The target is small, acid-soluble spore protein I from Paenibacillaceae.

Target sequence: MNITLREAIIQRVTDKNDDELTGIIEDSVGGAEQVLPGLGVLFEIIWQHSEKSAQSQMVTALKEHLA

Starting antibody Fv, numbered sequentially along each chain: VH: QVQLVQSGAEVKKPGSSVKVSCKASGGIIKQYRISWVRQAPGQGLEWMGWIKAALGKTNYAQKFQGRVIITADESSNTAYMELNSLKSEDTAVYYCAKLNRRLLDVDPSAVDYGLDIWGQGTMVTVSS VL: DIVLTQTPLSLPVSLGDQASISCRSSQSLLLSDGDSDLHWYLQKPGQSPKLLIYKASNRFSGVPDRFSGSGSGTDFTLKISRVEAEDLGVYFCSQDLPYKPLTFGAGTKLELK

Co-folded model of the target and the binder:
């Protein structure tokens, strides 16, 4: 199988409903380091399809918890 | 292979506390969600809560909220469950068990199981 | 919380019999991908529970093929095609749906007649 990480992660989550997607994210947060790239793929999709105001709110939240 | 080894049996008085340990070998506790499940004599299994050891994030069953504290120590590769204000109905075998959620794993063969590895259990007897 | 109802609570058998254990969920355990988040455990006398079947029908590593799971949504069955002495003990079904407290059935004791 010659698919990229993005393609593999997208395929695994494509049929999930909102509750299932939320659960996958929650299950992965604080989990094994091997799941962090998959969280990154999901964040990339969310970022790319969010309005600028939502992007700004996400950056604000990130900055407030880095220190 | 991953193993979870628990501390030995304890006899406690009502009103006291107990702290049960669960040491991982063949794996890294930080990578797991550790659930605690108890079984009163002759009864079924009752989930108490879990910890995601990497961040110390916990979730407790409502029945035990306020009495249970679940922690993990990376340096000793050990999870702990402390149950306070013990009552006679807390007499049970206490198990730790691991869950590993890998749907977002880079490994395409990673599979989400139920609780795939269980500790041997720790008998806690609460009597006056 | 999701209630899992197992039947029967006690199942006396002779060695070599086929055994069938039912688990019914108060809510659907069906995921959007068609899997169901139901698992089966065996607790042998004096031992901790061990995983047998995950996601309704998949045998865990090292589990003999005489064990099979079936069902979807709310109704699930565990079958043992030819009971052996090592199969005696208490069988639990369990669910672990996202965002739900983990719950177990009351157990089915498989015992000799």
């Amino acid at each position: 199988m010659n698919i990229t990480l993005r393609e593999a992660i997208i395929q695994r989550v494509t049929d999930k409903n909102d509750d299932e997607l939320t659960g996958i994210i929650e299950d992965s947060v604080g989990g094994a380091e091997q799941v962090l790239p998959g969280l990154g793929v999901l964040f990339e999709i969310i970022w790319q399809h969010s309005e600028k105001s939502a992007q700004s709110q996400m950056v604000t939240a990130l900055k407030e918890h880095l220190a | 292979q991953v193993q979870l080894v628990q501390s030995g049996a304890e006899v406690k008085k009502p009103g006291s506390s107990v702290k049960v340990s669960c040491k991982a070998s063949g794996g890294i506790i930080k990578q797991y969600r550790i659930s605690w499940v108890r079984q009163a004599p002759g009864q079924g299994l009752e989930w108490m809560g879990w910890i995601k050891a990497a961040l110390g994030k916990t979730n407790y069953a409502q029945k035990f909220q306020g009495r249970v504290i679940i922690t993990a120590d990376e340096s000793s590769n050990t999870a702990y469950m402390e149950l306070n204000s013990l009552k006679s109905e807390d007499t049970a075998v206490y198990y730790c068990a691991k869950l590993n959620r890998r749907l977002l794993d880079v490994d395409p063969s990673a599979v989400d199981y139920g609780l795939d590895i269980w500790g041997q259990g720790t008998m806690v007897t609460v009597s006056s | 919380d999701i209630v899992l109802t197992q039947t029967p609570l006690s199942l006396p058998v002779s060695l070599g019999d086929q055994a069938s254990i039912s688990c019914r969920s108060s809510q659907s355990l069906l995921l959007s991908d068609g899997d169901s988040d139901l698992h089966w455990y065996l607790q042998k006398p004096g031992q901790s529970p061990k995983l047998l079947i995950y996601k309704a029908s998949n045998r865990f590593s090292g589990v003999p093929d005489r064990f099979s799971g079936s069902g979807s949504g709310t109704d699930f069955t565990l079958k043992i095609s030819r009971v052996e002495a090592e199969d005696l003990g208490v069988y639990f079904c369990s669910q672990d749906l996202p965002y739900k407290p983990l719950t177990f059935g009351a157990g089915t004791k498989l015992e000799l007649k």

All structures and binding outcomes here are computed predictions, and none has been measured.

Q: Heavy Leu104 in CDR-H3 nestles against target Ile9, Ile24, Gly38, Leu39 and Leu42. Light Ser32 hydrogen-bonds to target Glu20, and light Pro98 grazes Asp19 and Gly23. True or false: heavy L104S with light S32H and P98I changes predicted binding very little.

A: False; it deteriorates, and no reliable pose emerges. Serine probably cannot fill that greasy helical patch, though any of the swaps could contribute.

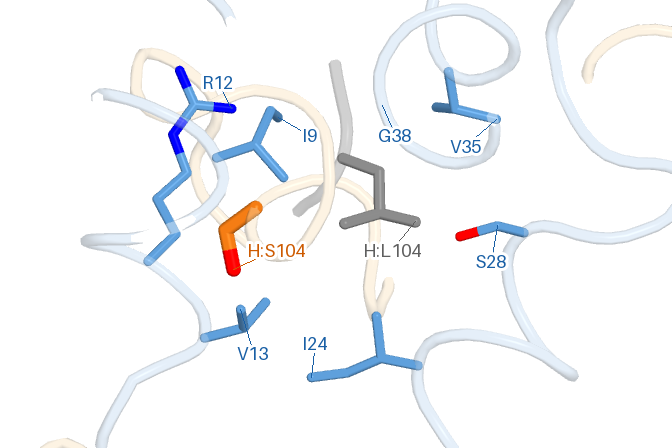
Heavy L104S laid onto the earlier pose near target Ile9, Ile24 and Gly38, with the old side chain gray, the new orange and the target blue. Dashes in these pictures mark polar contacts in a single prediction; the text goes by what most predictions agree on, which may be fewer bonds.

Q: Heavy Arg101 forms a salt bridge with target Asp27, heavy Leu103 touches target Arg12 and Ile24, and heavy Asp107 brushes Arg12. Which way does predicted binding move with heavy R101K, L103W and D107E?

A: Downward, with no dependable pose. Both charges are preserved, so tryptophan's bulk is one suspect. The starting design remains the baseline.

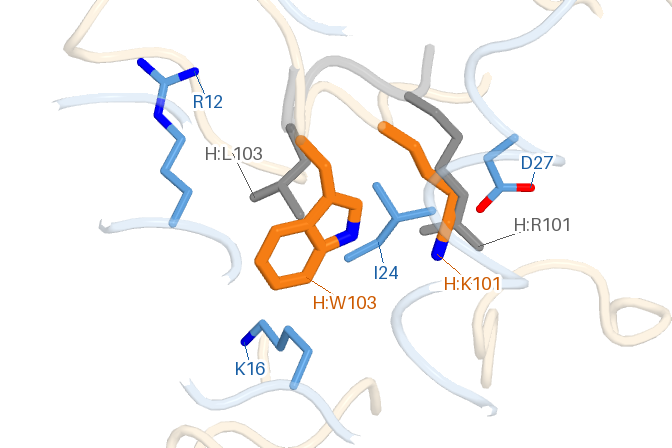
Heavy L103W and R101K with target Arg12, Ile24 and Asp27.

Q: Heavy Arg102 skims target Ala32, Gln34 and Val35, heavy Leu103 meets target Arg12 and Ile24, and light Tyr99 lies on target Thr22, Gly23 and Glu26. Do heavy R102Y and L103T with light Y99A disrupt the modelled association?

A: No, they promote it, and this variant becomes the baseline. Heavy Tyr102 grazes target Arg12, heavy Thr103 keeps the backbone hydrogen bond to Arg12, and light Ala99 touches target Asp19. Removing a positive charge near Arg12 may help, but no swap can take sole credit.

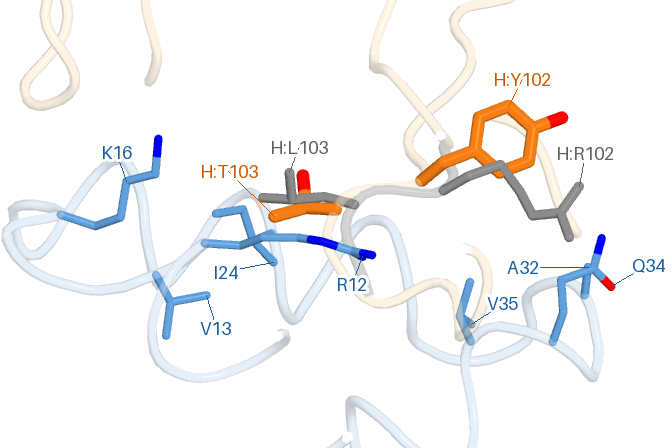
Heavy L103T and R102Y with target Arg12, Ile24 and Val35.

Q: Heavy Ala54 rests on target Gly30, heavy Leu104 fills the greasy patch, and heavy Pro108 brushes target Arg12. True or false: heavy A54N, L104F and P108L leave predicted binding much the same.

A: False; it deteriorates sharply. Heavy Asn54 bonds to the backbone of target Glu26 and Val29, heavy Phe104 adds target Ile9 and Ser28, and heavy Leu108 leans on Arg12. Yet heavy Lys52 loses its hydrogen bonds to the target backbone, so the extra bulk may shift the fit.

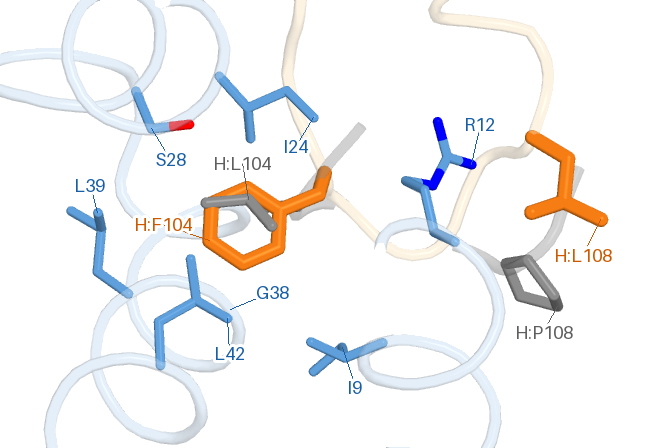
Heavy L104F and P108L with target Arg12, Ile24 and Leu42.

Q: Heavy Lys30 in CDR-H1 only just reaches target Gly30. Where does predicted binding go with heavy K30R?

A: Nowhere; it stays about flat, and the baseline stands. Arginine keeps the charge and the glancing contact, which probably contributes little.

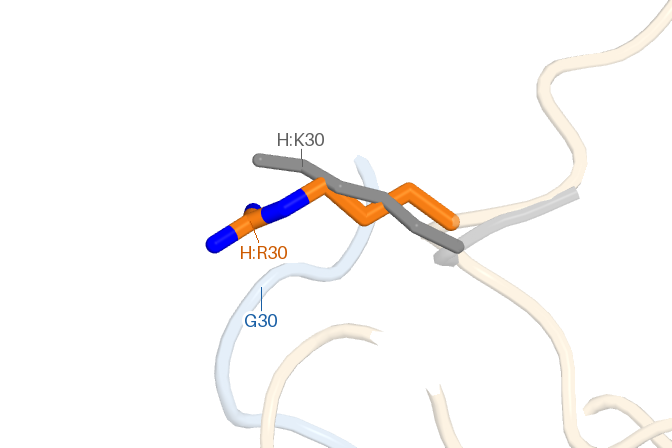
Heavy K30R beside target Gly30.

Q: Heavy Leu55 in CDR-H2 sits against target Glu26 and Val29. Does heavy L55A disrupt the predicted association?

A: Yes, severely, and the model finds no convincing pose. Alanine is probably too short to cover Val29, where the target's helix gives way to a loop.

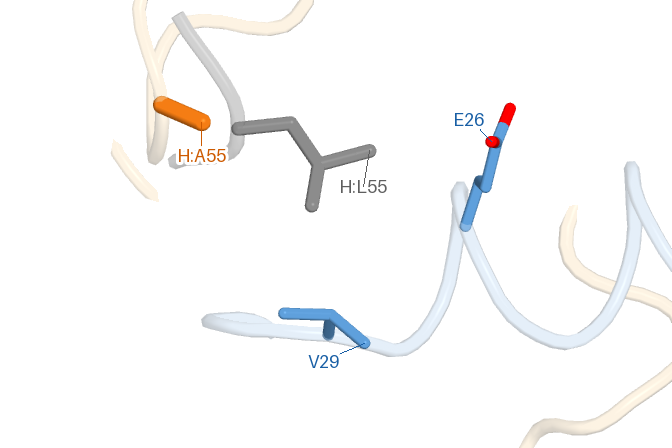
Heavy L55A laid onto the earlier pose beside target Glu26 and Val29.

Q: Heavy Leu104 occupies the greasy patch, light Leu31 grazes target Glu20, and light Pro98 rests on target Asp19 and Glu20. True or false: heavy L104M with light L31R and P98R hardly alters predicted binding.

A: False; it deteriorates. Heavy Met104 gains target Ile9, Val13 and Ser28 but loses Leu39. Light Arg31 still only grazes Glu20, while light Arg98 pairs with target Asp27. The new contacts may not repay the loss of leucine's shape or proline's rigidity.

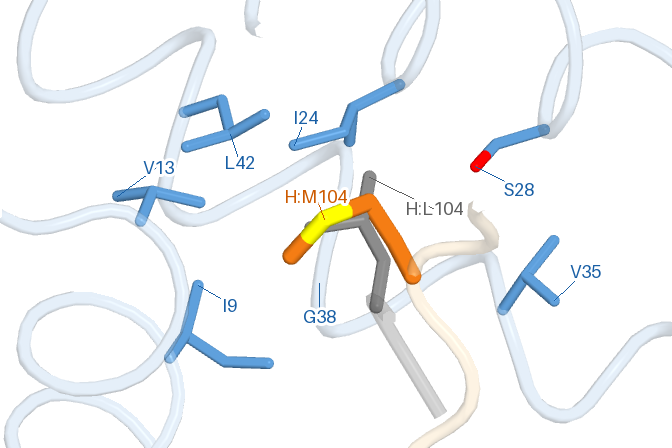
Heavy L104M with target Ile9, Val13, Ile24 and Ser28.

Q: Heavy Arg101 touches target Ile24 and pairs with Asp27. Which direction does predicted binding take with heavy R101Q?

A: Neither; it holds roughly level, and the baseline stays. Glutamine touches both residues without the salt bridge, while heavy Lys52 now pairs with target Glu26 and Asp27, perhaps compensating.

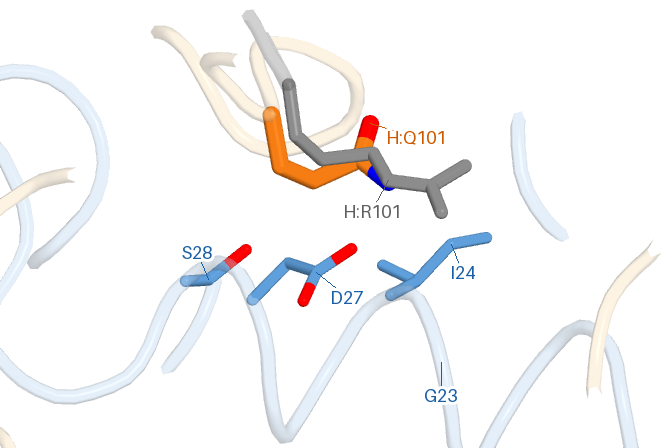
Heavy R101Q with target Ile24 and Asp27.

Q: Heavy Lys30 skims target Gly30, light Asp33 pairs with target Lys16, and light Pro98 lies on target Asp19 and Glu20. Does heavy K30F with light D33Q and P98R disrupt the computed association?

A: Yes. Heavy Phe30 remains peripheral, light Gln33 trades the salt bridge for a hydrogen bond to the backbone of target Thr14, and light Arg98 again reaches target Asp27. Losing the charge pair or the proline could be responsible.

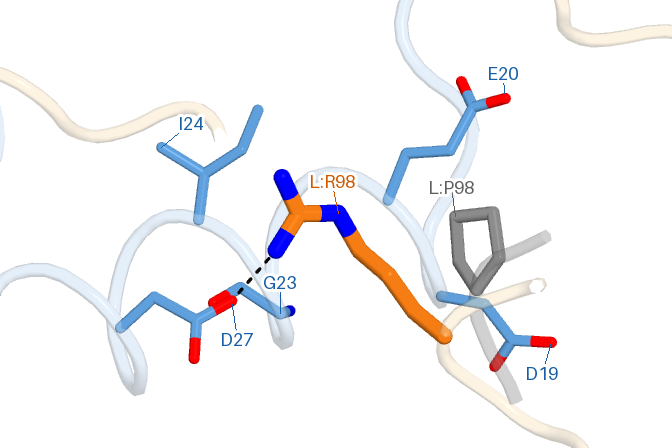
Light P98R with target Asp19, Glu20, Gly23 and Asp27.

Q: Heavy Val111 in CDR-H3 has no lasting contact with the target. True or false: heavy V111D makes little difference to predicted binding.

A: False; it improves greatly, and this variant is the new baseline. Heavy Asp111 has no steady contact either, so any explanation is indirect. Heavy Tyr102 now settles against target Arg12 and Lys16 and bonds to Arg12's backbone, while heavy Arg101 loses its salt bridge. The aspartate may reshape the loop or complement those basic target residues from a distance.

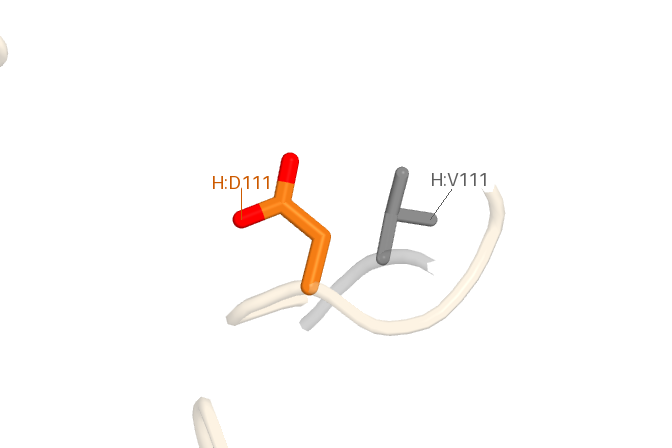
Heavy V111D, with no target residue close enough to draw.

Q: Heavy Arg101 now simply rests against target Asp27. Which way does heavy R101L move predicted binding?

A: Downward. Leucine keeps that contact, but heavy Arg33 loses its salt bridge to Asp27. Since glutamine was tolerated on the earlier baseline, polarity may matter more than charge here.

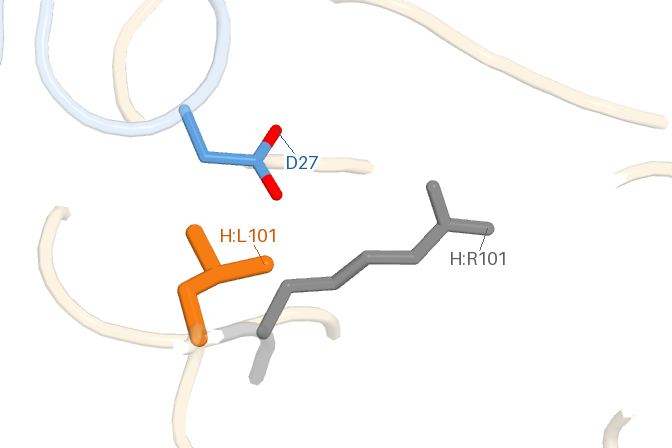
Heavy R101L beside target Asp27.

Q: Heavy Leu55 still covers target Glu26 and Val29. Does heavy L55R disrupt the modelled association?

A: Yes, drastically, leaving no trustworthy pose despite the acidic Glu26 nearby. Taken with alanine's result, this suggests a need for leucine-sized hydrophobic bulk.

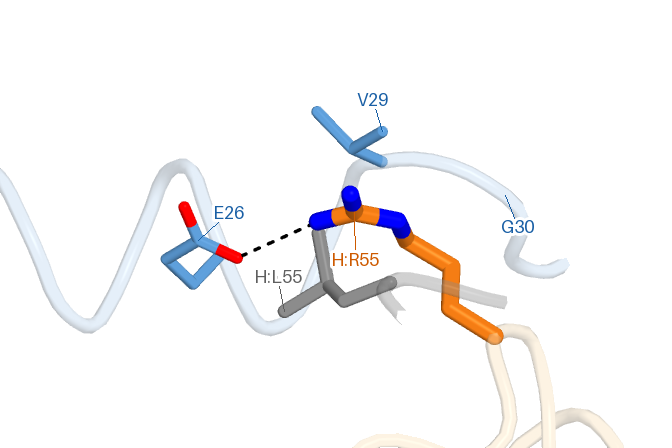
Heavy L55R with target Glu26, Val29 and Gly30.

Q: Heavy Lys52 touches target Asp27 and bonds to Val29's backbone, and heavy Leu55 covers Glu26 and Val29. Heavy Thr103 bonds to target Arg12 and touches Asp27 and Ser28. True or false: heavy K52R, L55Q and T103I barely change predicted binding.

A: False; it falls steeply. Heavy Arg52 pairs with Glu26 and Asp27, and heavy Gln55 bonds to Val29's backbone. Heavy Ile103 shifts toward Arg12 and Ile24, and heavy Tyr102 loses Arg12 and Lys16. The new polar links apparently cannot replace the lost packing, though no swap is isolated.

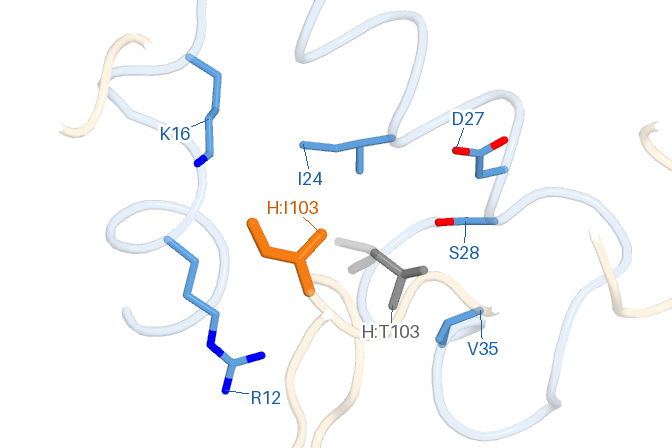
Heavy T103I with target Arg12, Ile24, Asp27 and Ser28.

Q: Light Leu31 in CDR-L1 makes only faint contact with target Glu20. Where does light L31A send predicted binding?

A: Far downward, although alanine keeps that faint contact. Heavy Val106 loses target Ile9 and Arg12, and heavy Ala110 loses its bond to Arg12. Perhaps the leucine helps prop CDR-H3 in place.

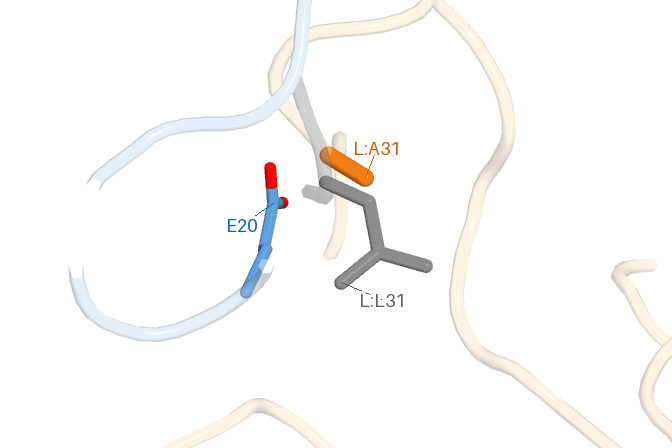
Light L31A beside target Glu20.

Q: Heavy Tyr102, Thr103 and Asp105 all hydrogen-bond with target Arg12, and between them touch Lys16, Ile24, Asp27, Ser28 and Gln34. Do heavy Y102G, T103G and D105G disrupt the predicted association?

A: Yes, profoundly. Heavy Gly103 and Gly105 keep their backbone bonds to Arg12, but the side-chain packing disappears. The glycines probably also loosen the loop.

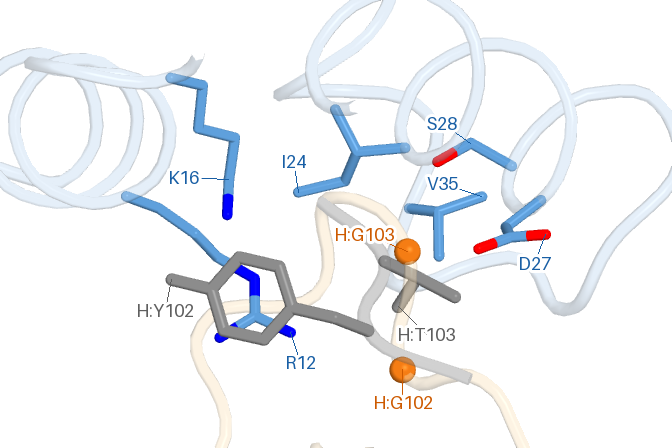
Heavy T103G and Y102G with target Arg12, Lys16 and Ile24.

Q: Heavy Thr103 lies against target Asp27 and Ser28, its backbone bonded to Arg12. True or false: heavy T103S has little effect on predicted binding.

A: False; it deteriorates greatly. Serine keeps the backbone bond but touches target Ile24 instead, and heavy Tyr102 loses its hold on Arg12. Threonine's small, branched, polar shape may set the loop in a way the alternatives do not.

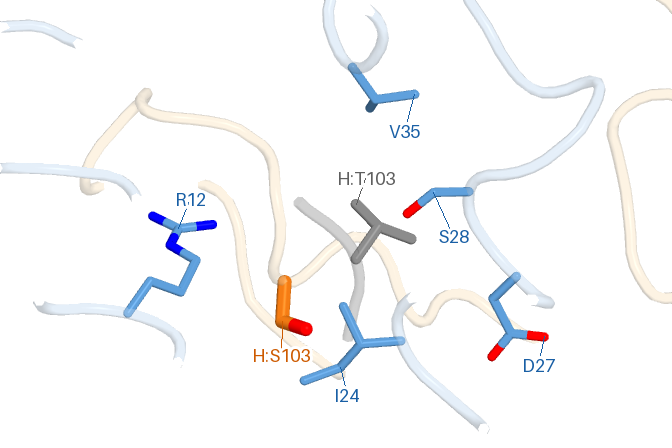
Heavy T103S with target Arg12, Ile24, Asp27 and Ser28.

Q: Light Ser32 hydrogen-bonds to target Asn17 and Glu20. Which direction does predicted binding move with light S32D?

A: Steeply downward. Aspartate still bonds to both but brings a negative charge close to Glu20. Repulsion is the likely cost, and a new salt bridge between heavy Asp111 and target Arg12 does not offset it.

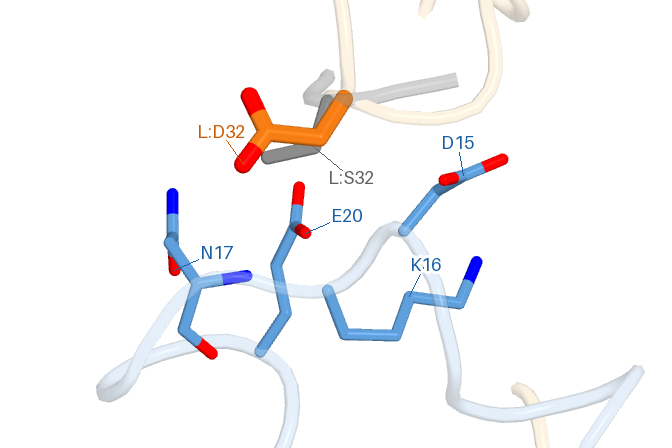
Light S32D with target Lys16, Asn17 and Glu20.

Q: Heavy Tyr102 bonds to target Arg12's backbone, light Leu31 brushes target Glu20, and light Asp33 pairs with target Lys16. Does heavy Y102F with light L31I and D33N disrupt the computed association?

A: Yes. Heavy Phe102 keeps the ring's packing but lacks the hydrogen bond, light Ile31 still brushes Glu20, and light Asn33 loses the salt bridge. Either polar loss could explain the decline.

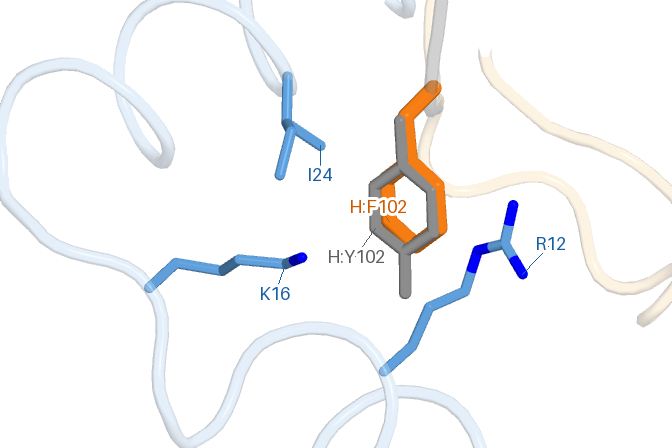
Heavy Y102F with target Arg12, Lys16 and Ile24.

The best design carries heavy R102Y, L103T and V111D with light Y99A. It has a confidently modelled interface and is predicted to bind far better than the start.

Final sequence: VH: QVQLVQSGAEVKKPGSSVKVSCKASGGIIKQYRISWVRQAPGQGLEWMGWIKAALGKTNYAQKFQGRVIITADESSNTAYMELNSLKSEDTAVYYCAKLNRYTLDVDPSADDYGLDIWGQGTMVTVSS VL: DIVLTQTPLSLPVSLGDQASISCRSSQSLLLSDGDSDLHWYLQKPGQSPKLLIYKASNRFSGVPDRFSGSGSGTDFTLKISRVEAEDLGVYFCSQDLPAKPLTFGAGTKLELK

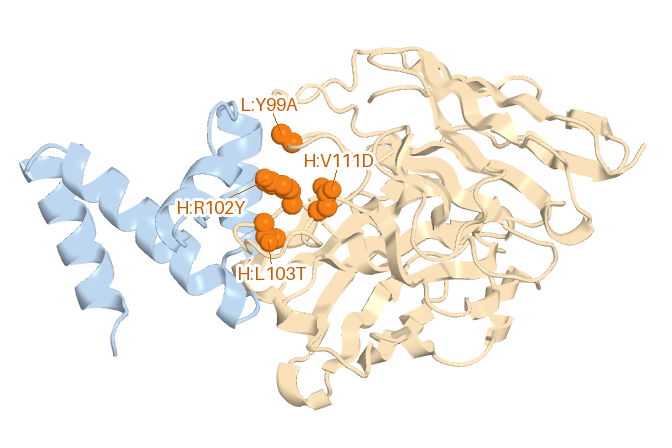
The final complex, with the target pale blue, the binder pale orange and the changed side chains as orange spheres.

For this target, the predictions favor hydrophobic anchors at heavy Leu55, against target Val29, and heavy Leu104, against target Ile24, Leu39 and Leu42, though the latter was only changed alongside other residues. They favor a CDR-H3 that wraps target Arg12, with tyrosine at heavy 102, threonine at heavy 103 and aspartate at heavy 111. Target Asp27 appears to suit a polar neighbor at heavy 101, Glu20 a small neutral hydrogen bonder at light 32, and Lys16 probably an acid at light 33.

The predictions argue against shrinking or charging heavy Leu55, putting an acid beside target Glu20, filling CDR-H3 with glycine, or trimming light Leu31 just because it makes little contact. Extra contacts and salt bridges repeatedly fail to improve predicted binding, while residues that seem only to support the loop can change it greatly.